# A minibinder against a FAS1-like dehydratase domain

The exposed edge of a β-sheet offers backbone hydrogen bonds that almost any strand could satisfy, so a binder needs its side chains to recognize the surrounding charges, aromatic rings and helices. That is the problem posed by this FAS1-like dehydratase domain-containing protein from Pseudomonadota. Every structure and every effect on binding described here comes from computation, with no experiment behind it.

Target sequence: MTDRSRIGFTTAPTTVLVDVWRVKLFCQATGETDDVYWNAEAARAAGHPACPVPPTFLKAIEGEHFSSAQVMQLLDVPLRGVLHAEQAFEHFAPVHVGDAVEISRAVADIHDKKAGAFTFIVVDTHYRVGGRPVAASRQTILVRNAVNAAQPS

Starting binder, 70 residues: GLRITIRYFYDFDSDDLSEVPVEVIVIDPNGKVLTATVPAKTADDVVVGVHPNGSLRIYRDGKLAARVKN

Here is the predicted structure of the unmutated complex.
Amino acid sequence: MTDRSRIGFTTAPTTVLVDVWRVKLFCQATGETDDVYWNAEAARAAGHPACPVPPTFLKAIEGEHFSSAQVMQLLDVPLRGVLHAEQAFEHFAPVHVGDAVEISRAVADIHDKKAGAFTFIVVDTHYRVGGRPVAASRQTILVRNAVNAAQPS
Amino acid sequence: GLRITIRYFYDFDSDDLSEVPVEVIVIDPNGKVLTATVPAKTADDVVVGVHPNGSLRIYRDGKLAARVKN
């Protein structure tokens, strides 16, 4: 099954620059209409040093350089049986337009359930600005081993 | 700070996993808990907007699926 010796693998950090264009597109896609997120004058009037990002914007940049599909490939897990079971985010500090967000991803755990019918893979993502943590996420991915076992060996 | 959990509920006795219940749990910095459940087609089509006033907007496939007032 999935190689548990990969627990602890961590990607090299990569950087995503938060530009106002990306934040505005995210807001348009999610129906957010408050222009504090793309209008610097509105952001300043609301007491922000720059346009803040909506908290869930970090999910949109999470896989910019190392996607969840690439993590599954590292683990030799076929994507056919892969489902998202859960994702949790914790936000420690605000992120603003103009920030360079440093992102790293790690395989935090791999464990089987139901006599190996399912494998759960836990991927942590850490977000930093200027070396300081601003957010973290934990993604739990479910692998249905019966779906993959139905393929020819 | 702000914590958001998105959890998918699969029925593996079903042959159809194209749309499943998804629970969204938001805990604001003051510890107030807001929850909503929406159906979703895939794991990546659920997005949570959290307004500064604490209300939630939950989007599925780019469309508003739920609003939870603070």
């Amino acid at each position: 099954m999935t190689d548990r010796s990969r627990i602890g693998f961590t990607t090299a950090p990569t950087t995503v620059l938060v530009d106002v264009w990306r934040v505005k597109l995210f807001c348009q896609a999610t129906g957010e209409t408050d222009d504090v997120y793309w209008n610097a004058e509105a952001a300043r009037a609301a007491g922000h040093p720059a346009c803040p990002v909506p908290p869930t914007f970090l999910k949109a940049i999470e896989g910019e350089h190392f996607s969840s599909a690439q993590v599954m490939q590292l683990l030799d897990v076929p994507l056919r049986g892969v489902l998202h079971a859960e994702q949790a985010f914790e936000h420690f500090a605000p992120v603003h337009v103009g920030d360079a967000v440093e992102i790293s991803r790690a395989v935090a755990d791999i464990h089987d359930k139901k006599a190996g019918a399912f494998t759960f893979i836990v991927v942590d993502t850490h977000y930093r600005v200027g070396g300081r943590p601003v957010a973290a996420s934990r993604q739990t991915i479910l692998v249905r081993n019966a779906v993959n076992a139905a393929q020819p060996s | 700070g702000l914590r958001i959990t998105i959890r998918y509920f699969y029925d593996f006795d079903s042959d159809d996993l194209s749309e499943v219940p998804v629970e969204v749990i938001v805990i604001d910095p003051n510890g107030k808990v807001l929850t909503a459940t929406v159906p979703a087609k895939t794991a990546d089509d659920v997005v949570v907007g959290v307004h500064p006033n604490g209300s939630l907007r939950i989007y599925r496939d780019g469309k508003l699926a739920a609003r939870v007032k603070n």

The binder's first strand pairs with the target's H84–H91 stretch, while its fourth and fifth strands reach neighboring helices. Each trial mutates the current lead, initially this starting binder.

## The fifth strand and the paired edge

Trial 1 is R57→K. On the fifth strand, binder R57 hydrogen-bonds to the backbone of target G31. The predicted verdict is an equivalent binder. Lysine gives up that bond and only grazes target E32, suggesting the bond is worth little here.

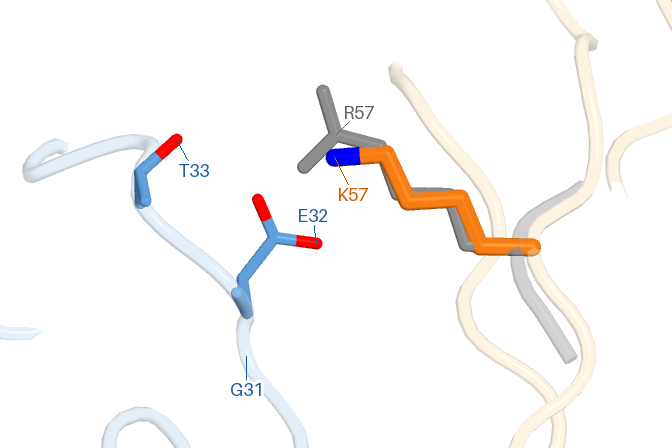
R57→K beside target G31, E32 and T33, with the old side chain gray, the new one orange and target residues blue. These views use one predicted model apiece and draw its polar contacts as dashes; the text goes by what most predictions agree on, which may be fewer bonds.

Trial 2 is I4→A/R7→L/Y10→E/V50→L. Binder I4 pairs with the backbone of target F89, R7 forms a salt bridge with target E86, and Y10 lies against target L83, H84 and L142, hydrogen-bonding to the H84 backbone. Binder V50 has no consistent contact. With these mutations, the modelled complex seems far more loosely bound. No reliable pose emerges. Losing a salt bridge and putting a carboxylate beside leucines are both plausible causes.

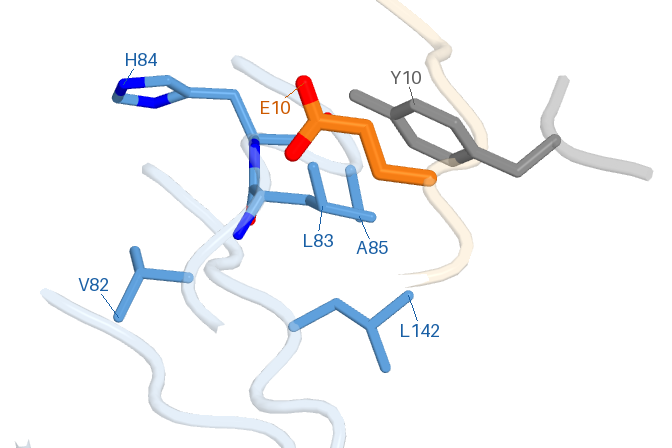
Y10→E, overlaid on the earlier pose, near target L83, H84 and L142.

Trial 3, I6→R/Y10→K, again replaces that tyrosine, along with binder I6, which pairs with the backbone of target Q87. The variant is expected to bind more weakly than the current lead. Arginine keeps the pairing and adds a bond to Q87, but sits near the positive target K59. Lysine finds no lasting contact, and binder F12 leaves target L83 and R144. Charge repulsion and lost packing may both contribute.

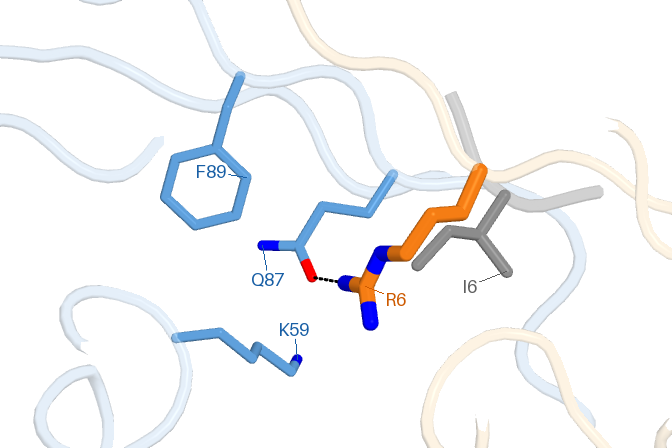
I6→R among target K59, Q87 and F89.

## The first strand and its flanking loops

Trial 4 is S14→A, at a binder loop position with no regular target contact. The computed verdict is no real change. Alanine makes no contact either, which probably explains the tie.

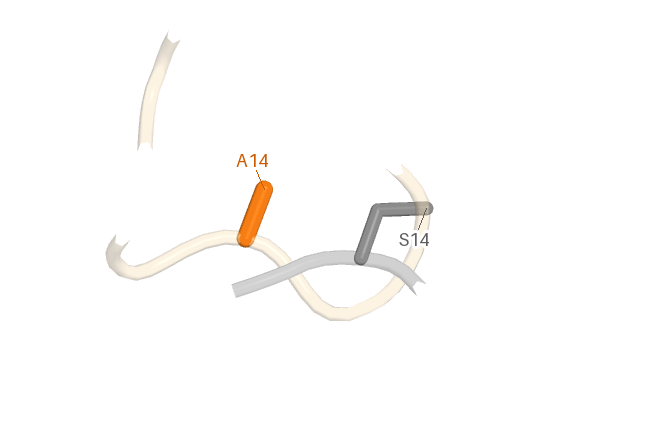
S14→A, with no target residue close enough to draw.

Trial 5 is G1→S/I6→L/L17→Y/D44→E. Binder I6 pairs with target Q87, while loop residues G1, L17 and D44 merely brush target H91, R144 and H84, respectively. The modelled complex seems just as tightly bound. Leucine preserves the pairing, serine hydrogen-bonds to target E90, tyrosine does so to R144, and glutamate has no stable partner. Binder L2 and R7 lose packing on target H91 and E86, perhaps cancelling the gains.

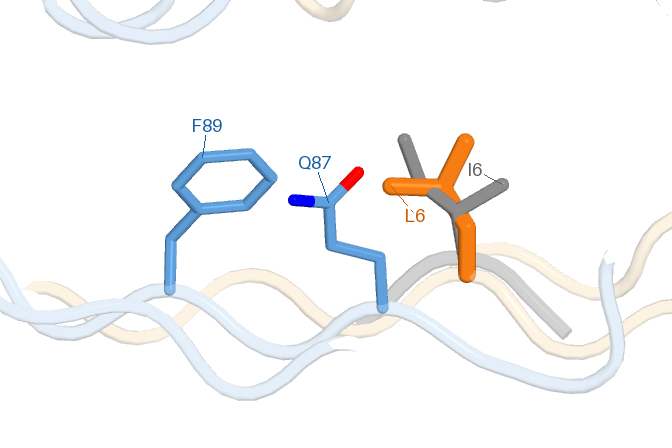
I6→L next to target Q87 and F89.

Trial 6 is I6→R/Y10→F/F12→I/A43→G. Besides the paired I6 and the packed Y10, it alters binder F12, a loop residue resting on target L83, F118, L142 and R144, and binder A43, which skims target H84. Predicted binding is weaker than the current lead's. Arginine stays paired and glycine loses touch. The new F10 lacks the hydrogen bond to H84, and I12 shifts toward target K114 and F118. A poorer fit on this largely nonpolar patch is one possible reason.

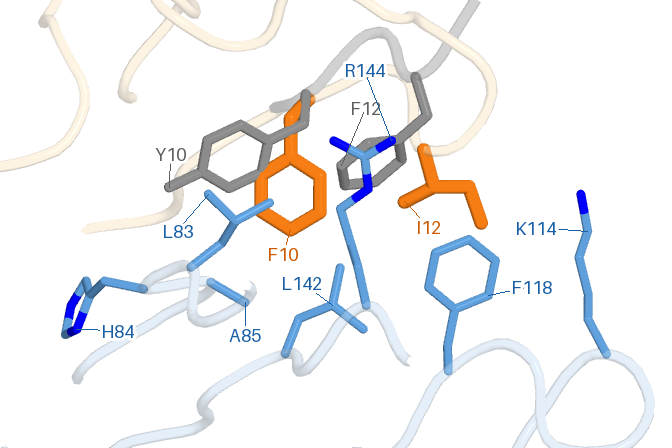
Y10→F/F12→I by target L83, H84, F118, L142 and R144.

Trial 7 is L2→F/Y10→F/F12→M/Y59→E. Binder Y10 and F12 cover the patch around target L83, and L2 packs against target P55 and H91. On the fifth strand, binder Y59 rests on target T30 and hydrogen-bonds to its backbone. The predicted verdict is an impaired binder. F2 keeps its backbone bonds but stops packing on H91, F10 and E59 lose their hydrogen bonds, and M12 moves to target K114, F118 and F120. New bonds, including a salt bridge from binder D13 to K114, apparently fail to compensate.

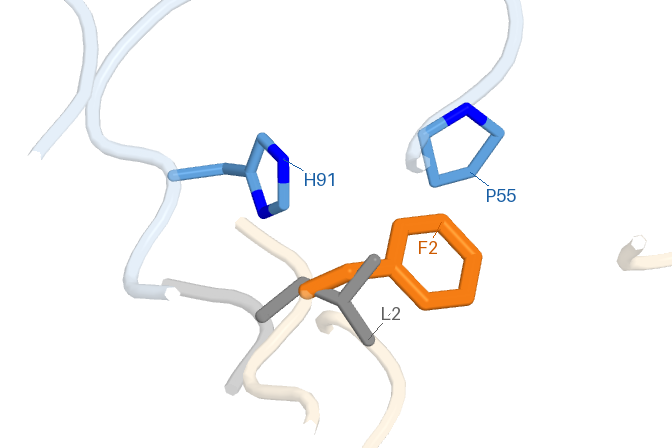
L2→F at target P55 and H91.

## The helix end and the tips of the first strand

Trial 8 is D15→E/Y59→I. Binder D15 lies in a loop clear of the target, while Y59 packs and hydrogen-bonds at target T30, the end of a helix. With this pair, the modelled complex seems more tightly bound, and it becomes the current lead. E15 remains clear and I59 keeps only the packing, but binder R57 now lies against target G31 and forms a salt bridge with E32. A smaller neighbor may let the arginine settle, though neither mutation is tested alone.

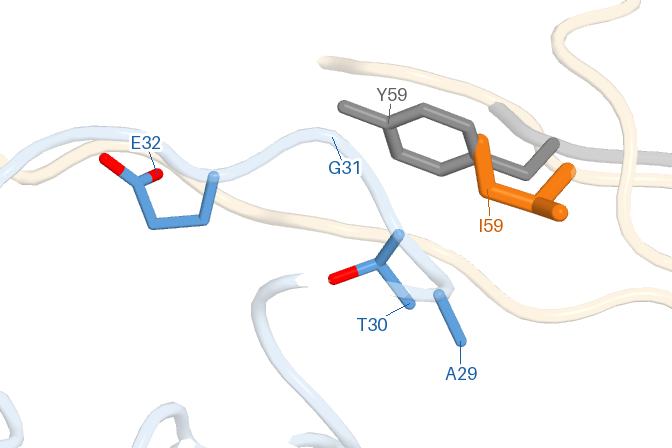
Y59→I near target A29, T30, G31 and E32.

Trial 9 is L2→Y/F12→Y/D44→S/I59→V. Binder L2 sits on target P55 and H91, F12 on the L83 patch, D44 lightly by H84, and I59 on T30. Binding is expected to be on par with the current lead's. Y2 retains P55, Y12 covers target K114, F118, F120 and L142, and S44 stays peripheral. Valine hardly reaches T30, and binder R57 loses its salt bridge. Added contacts, such as binder I4 on target T56, may balance these losses.

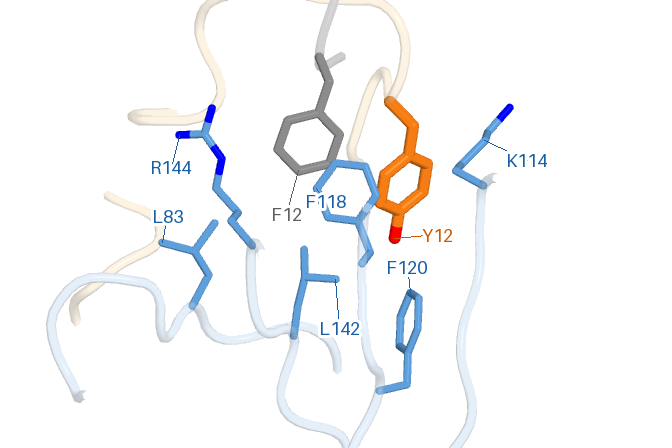
F12→Y among target L83, K114, F118, F120, L142 and R144.

Trial 10, L2→F/Y10→L/H51→D/I59→V, revisits the binder residues on target P55, L83 and T30, and adds fourth-strand H51, which just reaches target E32. The computed verdict is a comparable binder. F2 holds P55, V59 makes only slight contact, and D51 brings a like charge near E32. L10 packs on target A85 and L142, so the tyrosine's hydrogen bond appears dispensable in this combination.

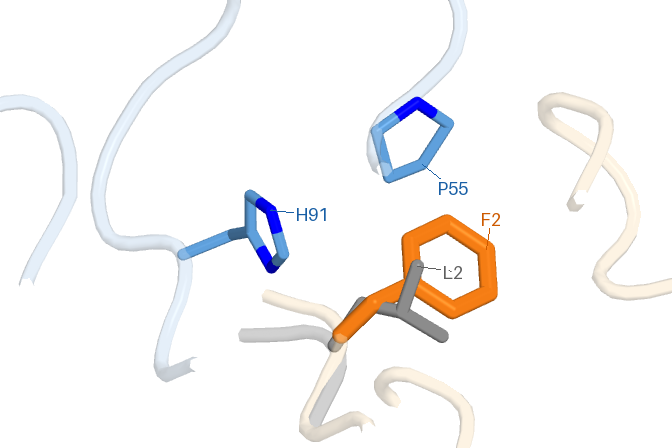
L2→F beside target P55 and H91.

Trial 11 is G1→R, at the binder's N-terminus, where glycine scarcely meets target H91. The modelled complex seems more tightly bound, and the mutation is carried forward. Arginine packs along target E90 and F92 and forms a salt bridge with E90. Its length and charge likely suit this acid beside an aromatic ring, outweighing a hydrogen bond lost between binder L2 and H91.

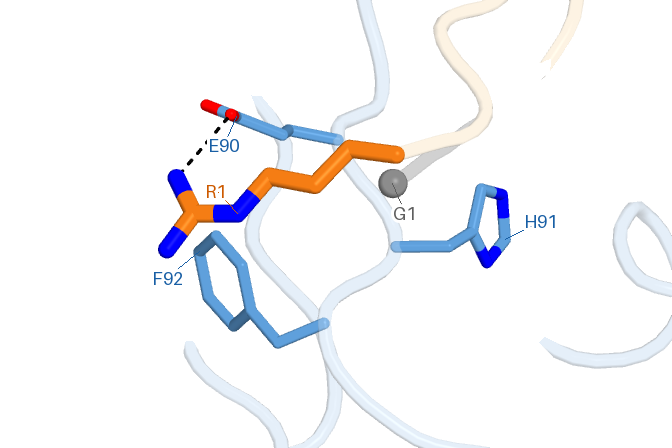
G1→R with target E90, H91 and F92.

## The fourth strand and the binder's loops

Trial 12 is Y8→F/H51→N. Binder Y8 packs on target H84 and A85 and pairs with the A85 backbone, while H51 lightly touches target E32 and Y37. The variant is predicted to bind far more weakly than the current lead. F8 keeps the tyrosine's contacts, but N51 loses touch, and binder V50 and P52 come off target T56 and P55. This hints at a disturbance around the fourth strand.

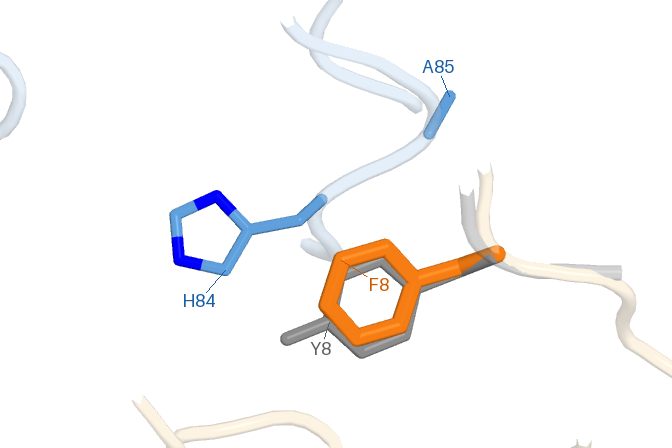
Y8→F against target H84 and A85.

Trial 13 tries S14→A on the updated lead, where the binder's serine still has no target partner. The predicted verdict is again an equivalent binder. Alanine also stays out of the interface.

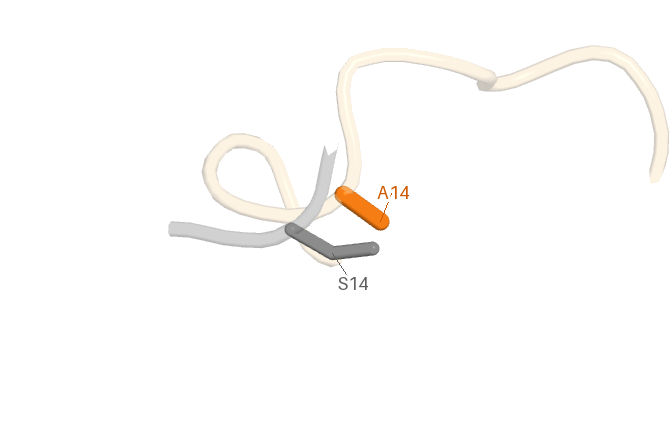
S14→A, with no target residue in drawing range.

Trial 14 is T42→V, at a binder loop residue without persistent target contact. The modelled complex seems much more loosely bound. Valine gains packing on target L83, yet binder T5, V50 and P52 lose theirs on target A88, T56 and P55. Local contacts do not explain this; the threonine hydroxyl may help shape the binder's loop.

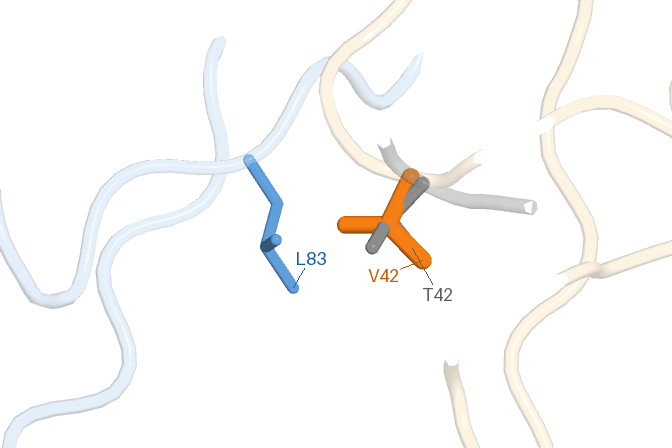
T42→V next to target L83.

Trial 15 is H51→N alone, replacing the binder histidine that brushes target E32 and Y37. Expected binding is far weaker than the current lead's. Asparagine grazes only E32, and binder V50 and P52 again leave target T56 and P55. This mutation could account for trial 12 by itself, perhaps because histidine helps position its neighbors in this version of the loop.

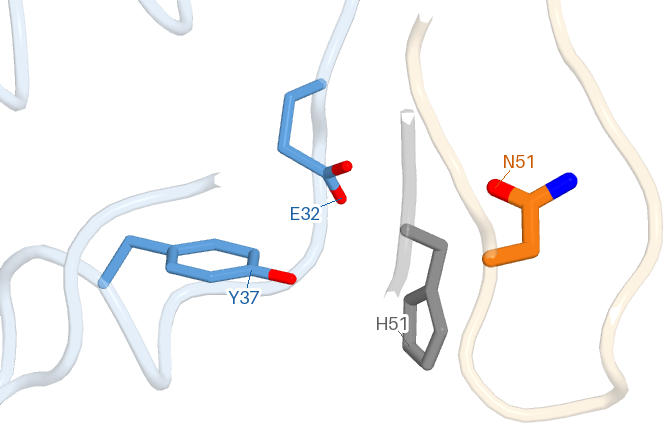
H51→N near target E32 and Y37.

Trial 16 is Y8→I/F12→W/H51→F/I59→N. Binder Y8 lies on target H84 and A85, F12 on the L83 patch, H51 by E32 and Y37, and I59 on T30. The computed verdict is a severely impaired binder. I8 preserves its contacts, F51 packs on target T30, E32, Y37 and P54, and N59 hydrogen-bonds to the backbone of target A29. W12 abandons L83, L142 and R144 for K114 and F120, keeping F118. Its bulk may be unsuitable, but the contacts identify no clear cause.

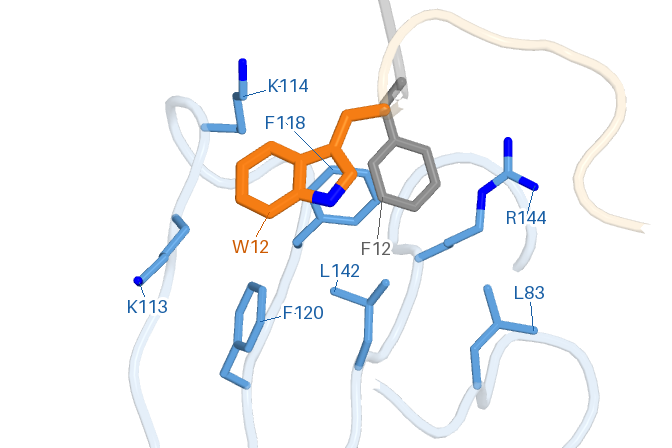
F12→W among target L83, K114, F118, F120, L142 and R144.

Trial 17 is T5→I/P21→E/H51→N/P52→L. Binder T5 packs on target E86 and A88, second-strand P21 is away from the interface, H51 skims target E32 and Y37, and the binder's loop residue P52 rests on target P55. The modelled complex seems more tightly bound, and all four mutations enter the current lead. I5 keeps the same partners, E21 stays clear and N51 touches only lightly. L52 packs on target Y37 and P52 and hydrogen-bonds to Y37 through its backbone. Binder V50 gains a bond to target T56, and I6 packs on target K59. Removing proline 52 may free the binder's loop to accommodate asparagine, though no mutation's share is isolated.

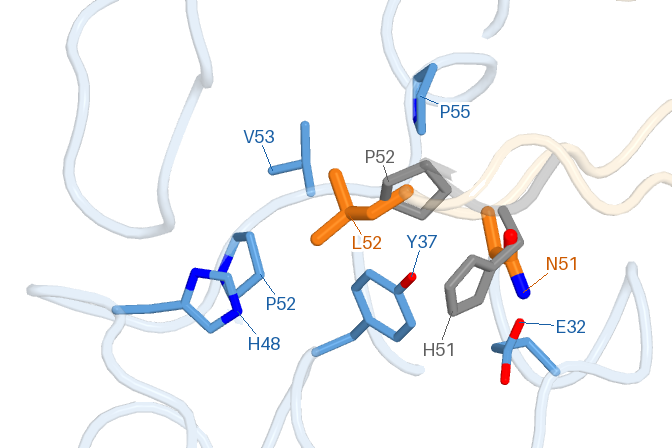
P52→L/H51→N by target E32, Y37, P52 and P55.

Trial 18 is L52→A, trimming the binder leucine that lies on target Y37 and P52. Binding is predicted to match the current lead's. Alanine loses the packing but keeps the backbone bond to Y37, suggesting the backbone matters more here than the side chain.

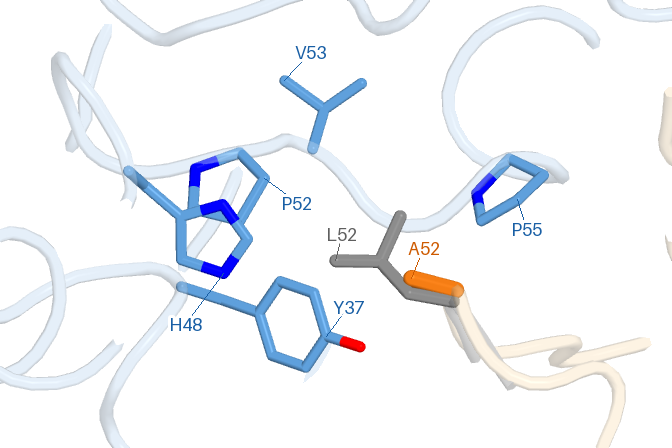
L52→A near target Y37, H48, P52 and P55.

## The whole interface

The best design is the lead from trial 17, carrying G1→R/T5→I/D15→E/P21→E/H51→N/P52→L/Y59→I. Its interface is confidently modelled, and its predicted binding far exceeds that of the starting binder.

Final binder: RLRIIIRYFYDFDSEDLSEVEVEVIVIDPNGKVLTATVPAKTADDVVVGVNLNGSLRIIRDGKLAARVKN

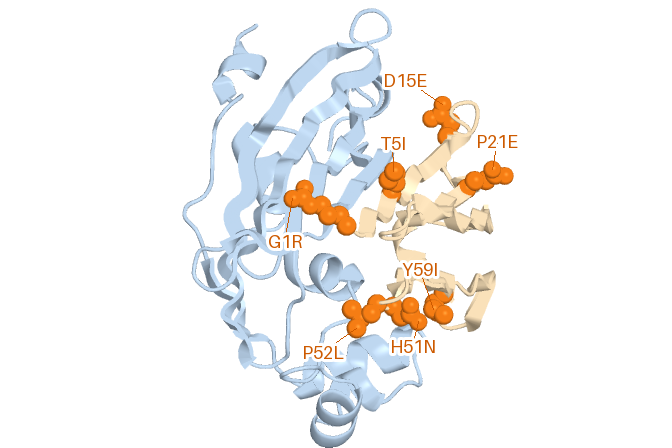
The final complex, with the target pale blue, the binder pale orange and side chains that differ from the start as orange spheres.

The predictions favor a strand whose positions 2, 4, 6 and 8 pair with target H91, F89, Q87 and A85. Positive side chains suit the target's acids: binder R1 at E90, the one gain traced to a single mutation, along with R7 at E86 and R57 at E32. Binder Y10 and F12 cover the patch around target L83, though leucine at 10 and tyrosine at 12 are tolerated in combinations. Near the helices, the models favor compact nonpolar packing from binder 59 onto target T30, backbone bonds from binder 48 and 50 to target T56, and leucine or alanine at binder 52 bonding to target Y37.

The predictions argue against valine at binder 42, and against asparagine at 51 in the proline-containing loop. Arginine at binder 6 and charged residues at 10 also look unfavorable, although they are only tested alongside other mutations. Extra contacts alone do not reliably improve predicted binding.